The target is a WXG100 family type VII secretion target from Mycobacteriaceae.

Target sequence: MTLIMDPDQVTGVTNEIDNHRQEIFNLMSKYKSSNLASDAFWKGKSQAQNVQTATDITMKQAKIDSVAQSIVHQLRNTVTSWQNEDAQHAAQQAGIAG

Starting minibinder, the first template: LVEELIELAKTPKNEEKREEVIREIAKDPEEREEALDRLFDLAENSKDPKVVKSALSAITILFKIILQ

A model of the two together, with the target as the first chain:
């Protein structure tokens, strides 16, 4: 038996990924907006360059946002393709039966 | 400890244990930086949407703790 991913499960996981992407983006923006003068959250060894910490956050924020968006896009396209193939297959079977 | 978090993210179960591990990691700036790098890498490279979701969820929790 070939295990095929359930389109509803994929859609649900995809929506959760997109929700986490948005939440992460907002949290990282809040951290940058709250002024990083004393907290080296990304690099905990040095407080001398708080600008460096903000830059690291911005780079990682952009990276994960881009990656998660790409993953969401790919998963939604995959589900759409599966649904189109299922509809074509069902239409063929209905035509045969009819 | 970071290794434990990564394993928990790969097999998403026991959310209470995961949050507990994240809280301990967040206390050490070096460990939280390593954890975030590892979680970002996991999310970027995983082919399993459940693992991606789990990694992003862990990142979300870690930021929430750090911002408190």
């Amino acid at each position: 038996m070939t295990l095929i991913m359930d389109p509803d499960q994929v859609t649900g996981v995809t929506n959760e990924i997109d929700n986490h992407r948005q939440e992460i983006f907002n949290l990282m923006s809040k951290y940058k907006s709250s002024n990083l003068a004393s907290d080296a959250f990304w690099k905990g060894k040095s407080q001398a360059q708080n600008v460096q910490t903000a830059t690291d956050i911005t780079m990682k924020q952009a990276k994960i946002d881009s990656v998660a968006q790409s993953i969401v896009h790919q998963l939604r396209n995959t589900v759409t393709s599966w649904q189109n193939e299922d509809a074509q297959h069902a239409a063929q079977q209905a035509g045969i039966a009819g | 400890l970071v290794e434990e978090l990564i394993e928990l993210a790969k097999t998403p179960k026991n959310e209470e244990k995961r949050e507990e591990v994240i809280r301990e990691i967040a206390k050490d700036p070096e460990e939280r930086e390593e954890a975030l790098d590892r979680l970002f890498d996991l999310a970027e490279n995983s082919k399993d949407p459940k693992v991606v979701k789990s990694a992003l969820s862990a990142i979300t929790i870690l930021f929430k703790i750090i911002l408190q």

Every structure and binding outcome here is predicted by computation, and none has been measured.

Compared with the template, does a variant with E44->K and L56->H have better predicted binding?

Result: No, it is far worse, and no reliable bound structure emerges. In the template, E44 on binder helix 3 forms a salt bridge with target K63, while L56 on helix 4 nestles among target I17, H20, I24 and I64. Lysine would bring like charges together, and histidine would put a polar ring in a largely hydrophobic site. Either could be responsible.

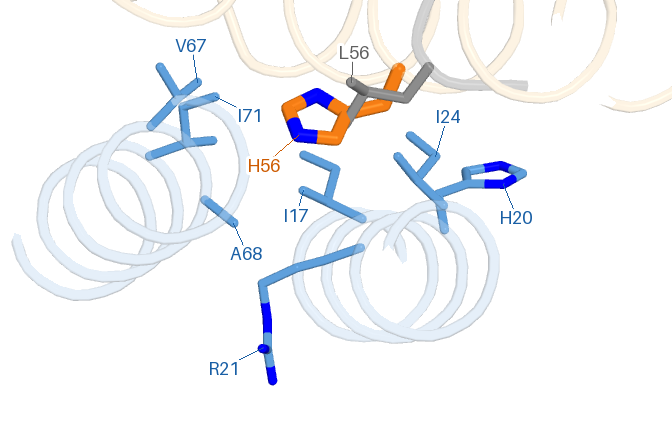
L56->H near target I17, H20 and I24, with the old side chain gray, the new one orange and target residues blue. These views use one predicted model apiece and draw its polar contacts as dashes; the text goes by what most predictions agree on, which may be fewer bonds.

Were the binder to carry F40->Y and K64->N, how would it be expected to fare against the template?

Result: Likely worse. On helix 3, the added hydroxyl at position 40 comes with a shift from target K60 to K63, though contact with I64 persists. On helix 4, N64 still touches target L27 but, being short and neutral, loses the lysine's salt bridge to target E23. Both changes may contribute.

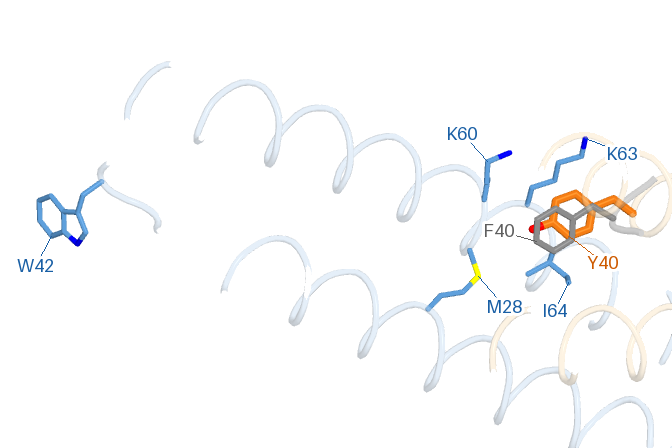
F40->Y beside target K60, K63 and I64.

Is modelled binding tighter or looser after K53->L and L67->N?

Result: Tighter, and this variant becomes the template. L53, on helix 4, gives up a salt bridge to target E16 but stays against V13, E16 and I17, where a hydrophobic side chain plausibly suits the valine and isoleucine. Near the binder's C-terminus, N67 keeps the leucine's contact with target Y31 and replaces its nonpolar contact with L27 by a hydrogen bond to that residue's backbone. The credit belongs to the pair.

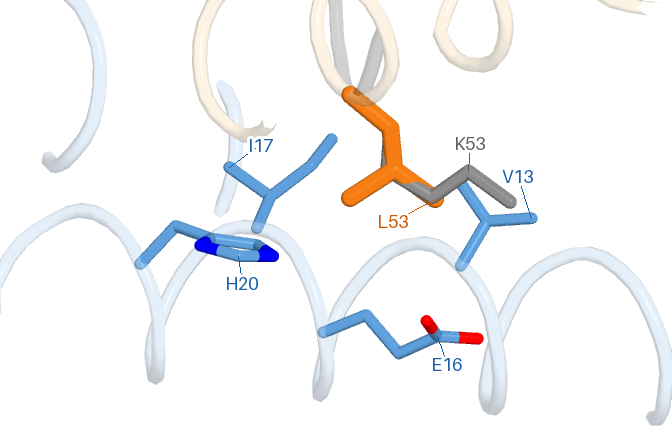
K53->L among target V13, E16, I17 and H20.

True or false: relative to the template, L56->V with F63->N is predicted to favor binding.

Result: False; it is predicted to disfavor binding strongly. The shorter valine no longer reaches target I24. Further along helix 4, F63 lies across target L27, M28 and Y31, whereas the small, polar asparagine touches only L27. Both mutations withdraw hydrophobic surface, which probably explains the drop.

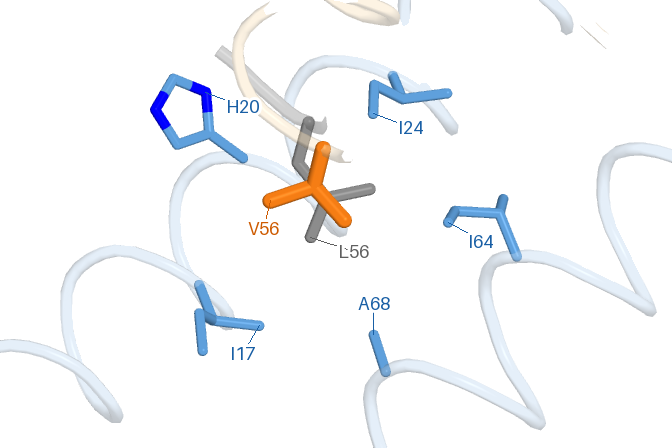
L56->V near target I17, H20, I24 and I64.

Are D37->E and N67->D bad news for predicted binding?

Result: Yes, it suffers. On helix 3, E37 preserves the aspartate's salt bridge to target K60. D67 gains a salt bridge to target K30 but has no amide to donate the hydrogen bond to L27's backbone. Binder positions 63, 66 and 67 also all lose touch with target Y31, and the new charge pair seems not to compensate.

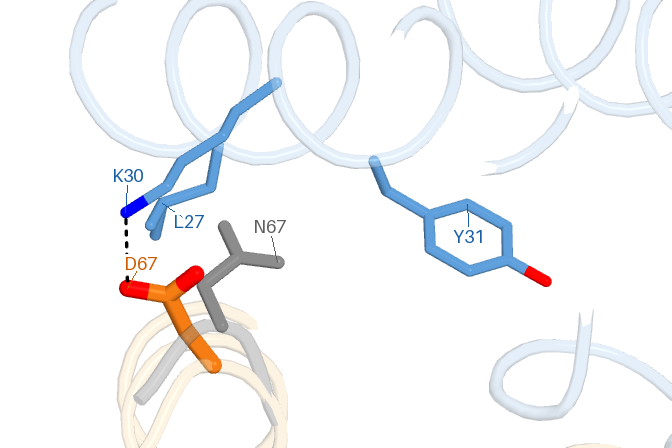
N67->D beside target L27, K30 and Y31.

Does a variant with L56->V and N67->L improve on the template's predicted binding?

Result: No, it falls far behind. V56 keeps target I17 and H20 but loses I24 and I64. The restored L67 rests against target L27 and Y31 without the backbone hydrogen bond. Since the starting design also has L67, and both variants with V56 fare very poorly, the valine is the stronger suspect.

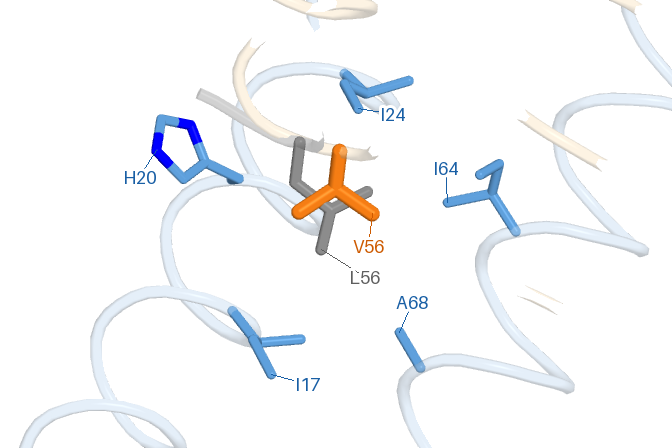
L56->V with target I17, H20, I24 and I64 around it.

How would a binder carrying E30->K and S57->K be expected to fare?

Result: Likely better than the template, which it replaces. K57, on helix 4, retains the serine's contact with target H20 and is long enough to form a salt bridge with E16, the acid once paired with binder K53. Position 30, on helix 3, has no lasting target contact with either residue. The bridge is the visible gain, although the charge reversal could help indirectly.

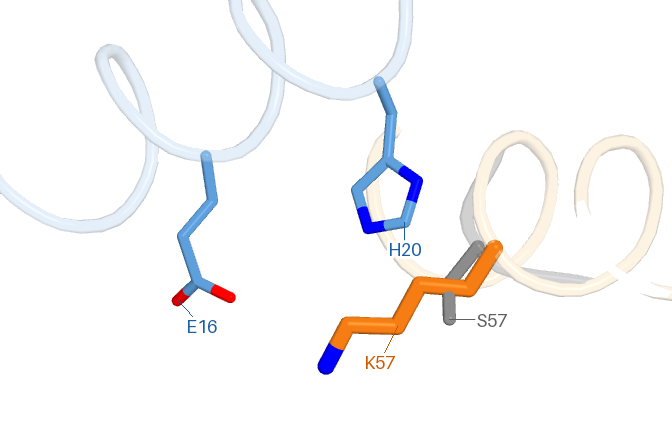
S57->K next to target E16 and H20.

Tighter or looser in the model after L56->I and F63->E?

Result: Much looser, with no dependable placement on the target. L56 had been touching target I17, I24 and I64; isoleucine is just as hydrophobic but branches closer to the backbone and may fit differently. Glutamate puts a charge where F63 covered target L27, M28 and Y31, which is probably costly on so nonpolar a patch.

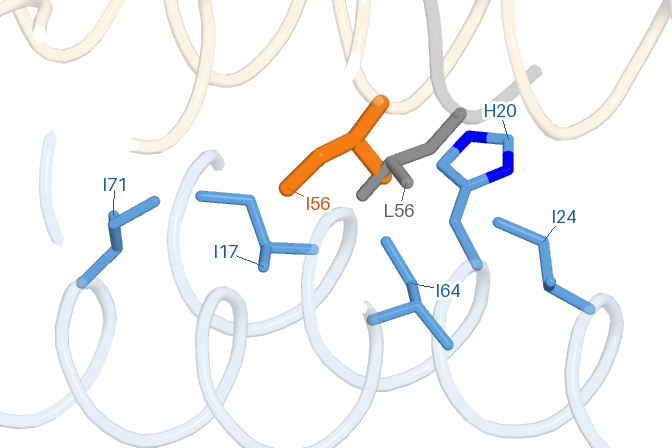
L56->I near target I17, I24 and I64.

True or false: D37->S with K57->L would favor computed binding.

Result: False; computed binding is far weaker. S37 has no persistent contact in place of the salt bridge to target K60. L57 cannot pair with target E16 and only grazes H20. Losing a polar anchor on each binding helix at once may be too much.

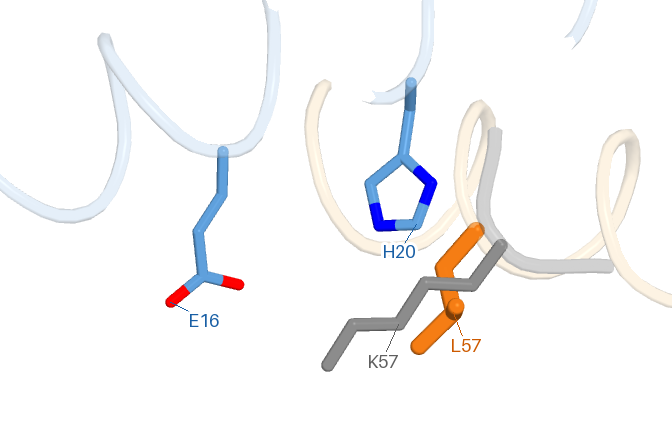
K57->L beside target E16 and H20.

Do L56->M and K64->M spell trouble for predicted binding?

Result: Yes, it weakens. The long, flexible M56 keeps target I17 and I24 and reaches H20, R21 and A68, but leaves I64. M64 stays against target L27 without the salt bridge to E23. Touching more residues does not guarantee a better fit, though the lost bridge may also account for the decline.

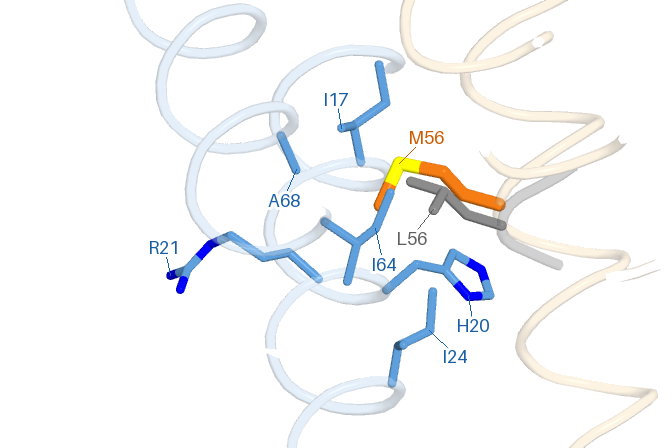
M56 from L56->M among target I17, H20, R21, I24 and A68.

Is predicted binding improved by P29->I, F40->L and K57->A together?

Result: No, it is on a par, and the template stays. I29, on helix 3, merely brushes target K43. L40 keeps target I64 and trades M28 and K60 for K63 and V67, while binder L36 picks up K60 and I64. A57 touches target H20 but loses the bridge to E16. That bridge is evidently dispensable here, perhaps because the repacking of helix 3 offsets it.

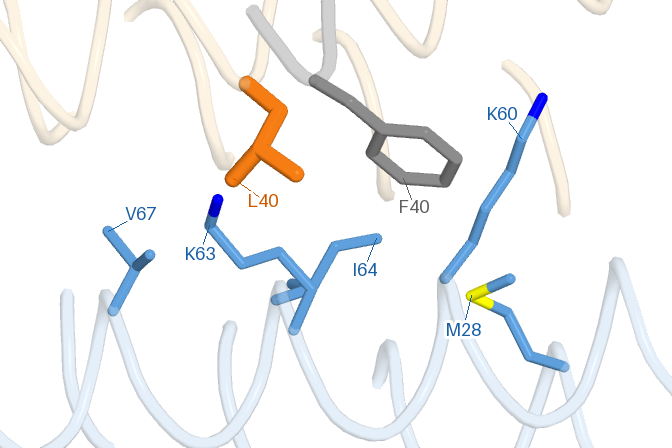
F40->L amid target M28, K60, K63, I64 and V67.

Were the binder given I59->F and N67->H, how would it compare in the model?

Result: Likely far worse than the template. On helix 4, F59 keeps the isoleucine's contact with target I24 and extends to I64, while binder L56 loses I64 and F40 loses target M28. The large ring may be crowding its neighbors. H67 still meets target Y31 but lacks the hydrogen bond to L27's backbone, another plausible cost.

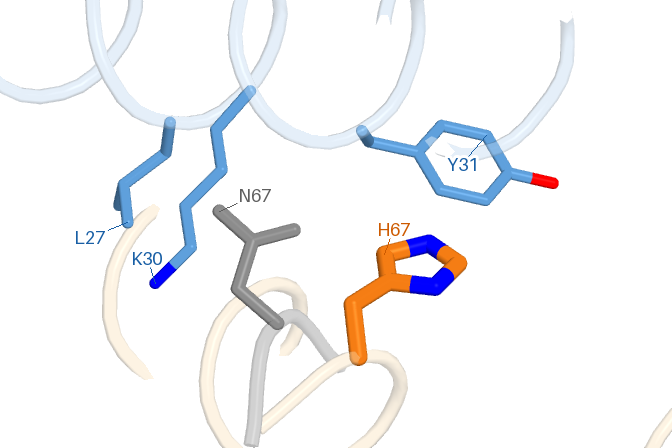
N67->H near target L27, K30 and Y31.

Do P29->Q and V52->I tighten or loosen predicted binding?

Result: They loosen it. Neither residue at position 29 holds a target contact, and I52, on helix 4, meets target I17 and I71 just as valine does. The contacts do not explain this outcome, though the site may have little room for extra bulk.

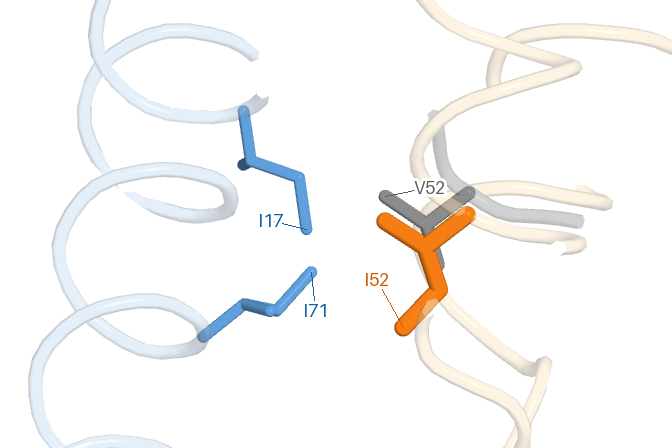
V52->I beside target I17 and I71.

True or false: L1->S, D37->N and S54->T are together expected to favor binding.

Result: True, and all three enter the template. N37 turns the salt bridge with target K60 into a hydrogen bond, so this position need not be charged. Position 1, at the N-terminus, and position 54, on helix 4, make no regular target contact before or after. They might act through the binder's own fold, but the contacts leave the gain unexplained.

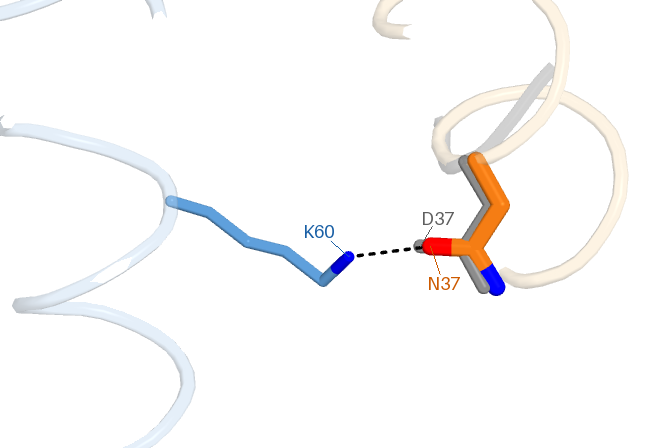
D37->N next to target K60.

Is the pairing of P49->M and V52->F bad news for modelled binding?

Result: Yes, it declines. At the start of helix 4, M49 keeps target L75 but swaps M5 for V13. F52 adds target I64, V67 and A68 to I17 and I71. Meanwhile binder F40, L56 and N67 lose target M28, I64 and Y31 respectively, suggesting that the added bulk disturbs the fit farther along.

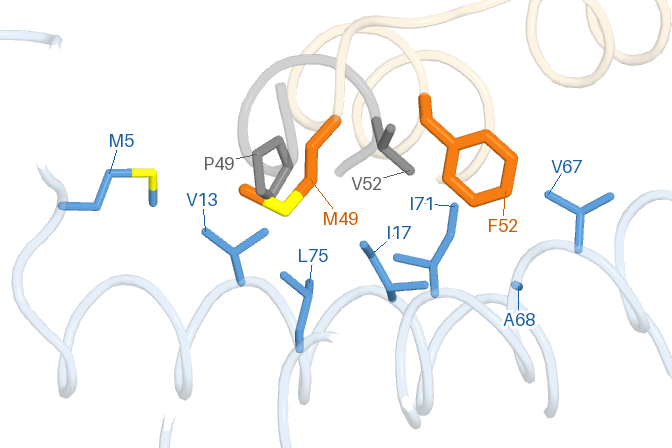
P49->M and V52->F with target M5, V13, I17, I71 and L75.

Do F40->L, A43->G and F63->Y improve predicted binding over the template?

Result: No, it drops. L40 again leaves target M28 and K60. On helix 3, A43 lightly touches target I64, V67 and I71, whereas glycine skims only V67 and tends to destabilize helices. Y63 preserves the contacts with target L27, M28 and Y31. Because L40 was tolerated in another combination, the glycine or the tyrosine's hydroxyl may be the liability.

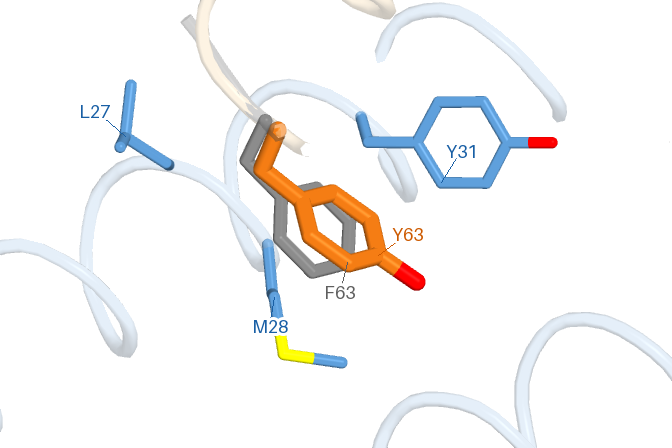
F63->Y against target L27, M28 and Y31.

How would a binder with K50->L and F63->L be predicted to fare?

Result: Likely worse than the template. On helix 4, K50 leans against M5 in a target loop, while leucine makes only glancing contact with target M1 and V13. L63 retains target L27 and M28 but falls short of Y31, so hydrophobicity alone may not replace the ring's reach.

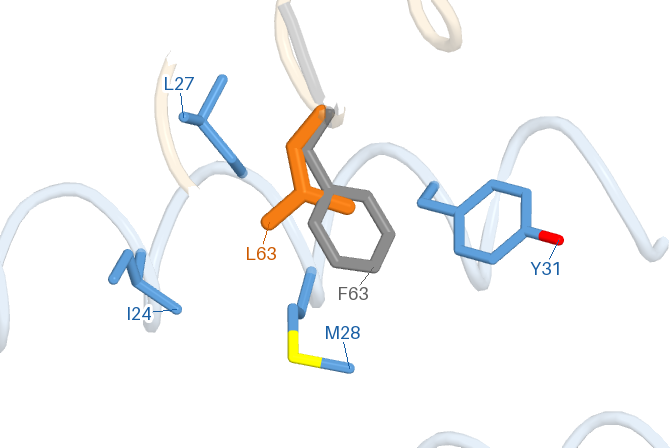
F63->L near target L27, M28 and Y31.

The best design carries L1->S, E30->K, D37->N, K53->L, S54->T, S57->K and L67->N. It is predicted to bind far better than the start, with a confidently modelled interface.

Final sequence: SVEELIELAKTPKNEEKREEVIREIAKDPKEREEALNRLFDLAENSKDPKVVLTALKAITILFKIINQ

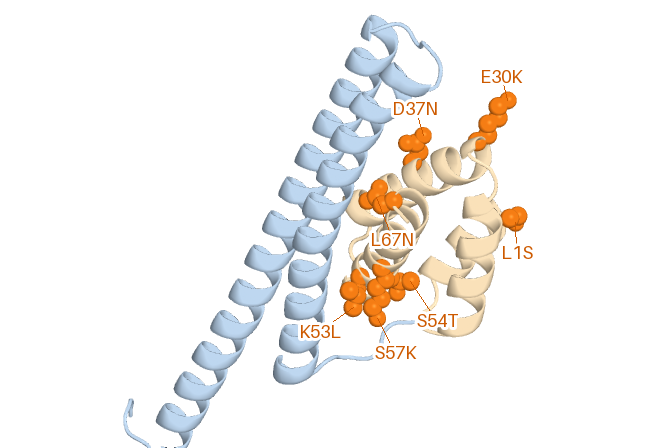
The final complex, with the target pale blue, the binder pale orange and side chains that differ from the start as orange spheres.

The predictions favor a closely fitted hydrophobic stripe on binder helix 4: P49 against target M5 and L75, V52 against I17 and I71, L53 against V13 and I17, L56 against I17, I24 and I64, I59 against I24, and F63 across L27, M28 and Y31. Binder F40 supports it from helix 3 at target M28 and I64. Every variant replacing L56 or F63 fares worse, although each carries other mutations too.

Around that stripe, the predictions favor polar partners: asparagine at binder position 37 for target K60, lysine at 57 for target E16, and asparagine at 67 for the backbone of target L27. Binder E44 and K64 seem worth keeping, though their salt bridges are absent from the final model. The changes to avoid are extra bulk at binder positions 52 and 59, reshaping 56, shrinking or adding polarity to 63, and removing the polar contacts at 37 and 57 together.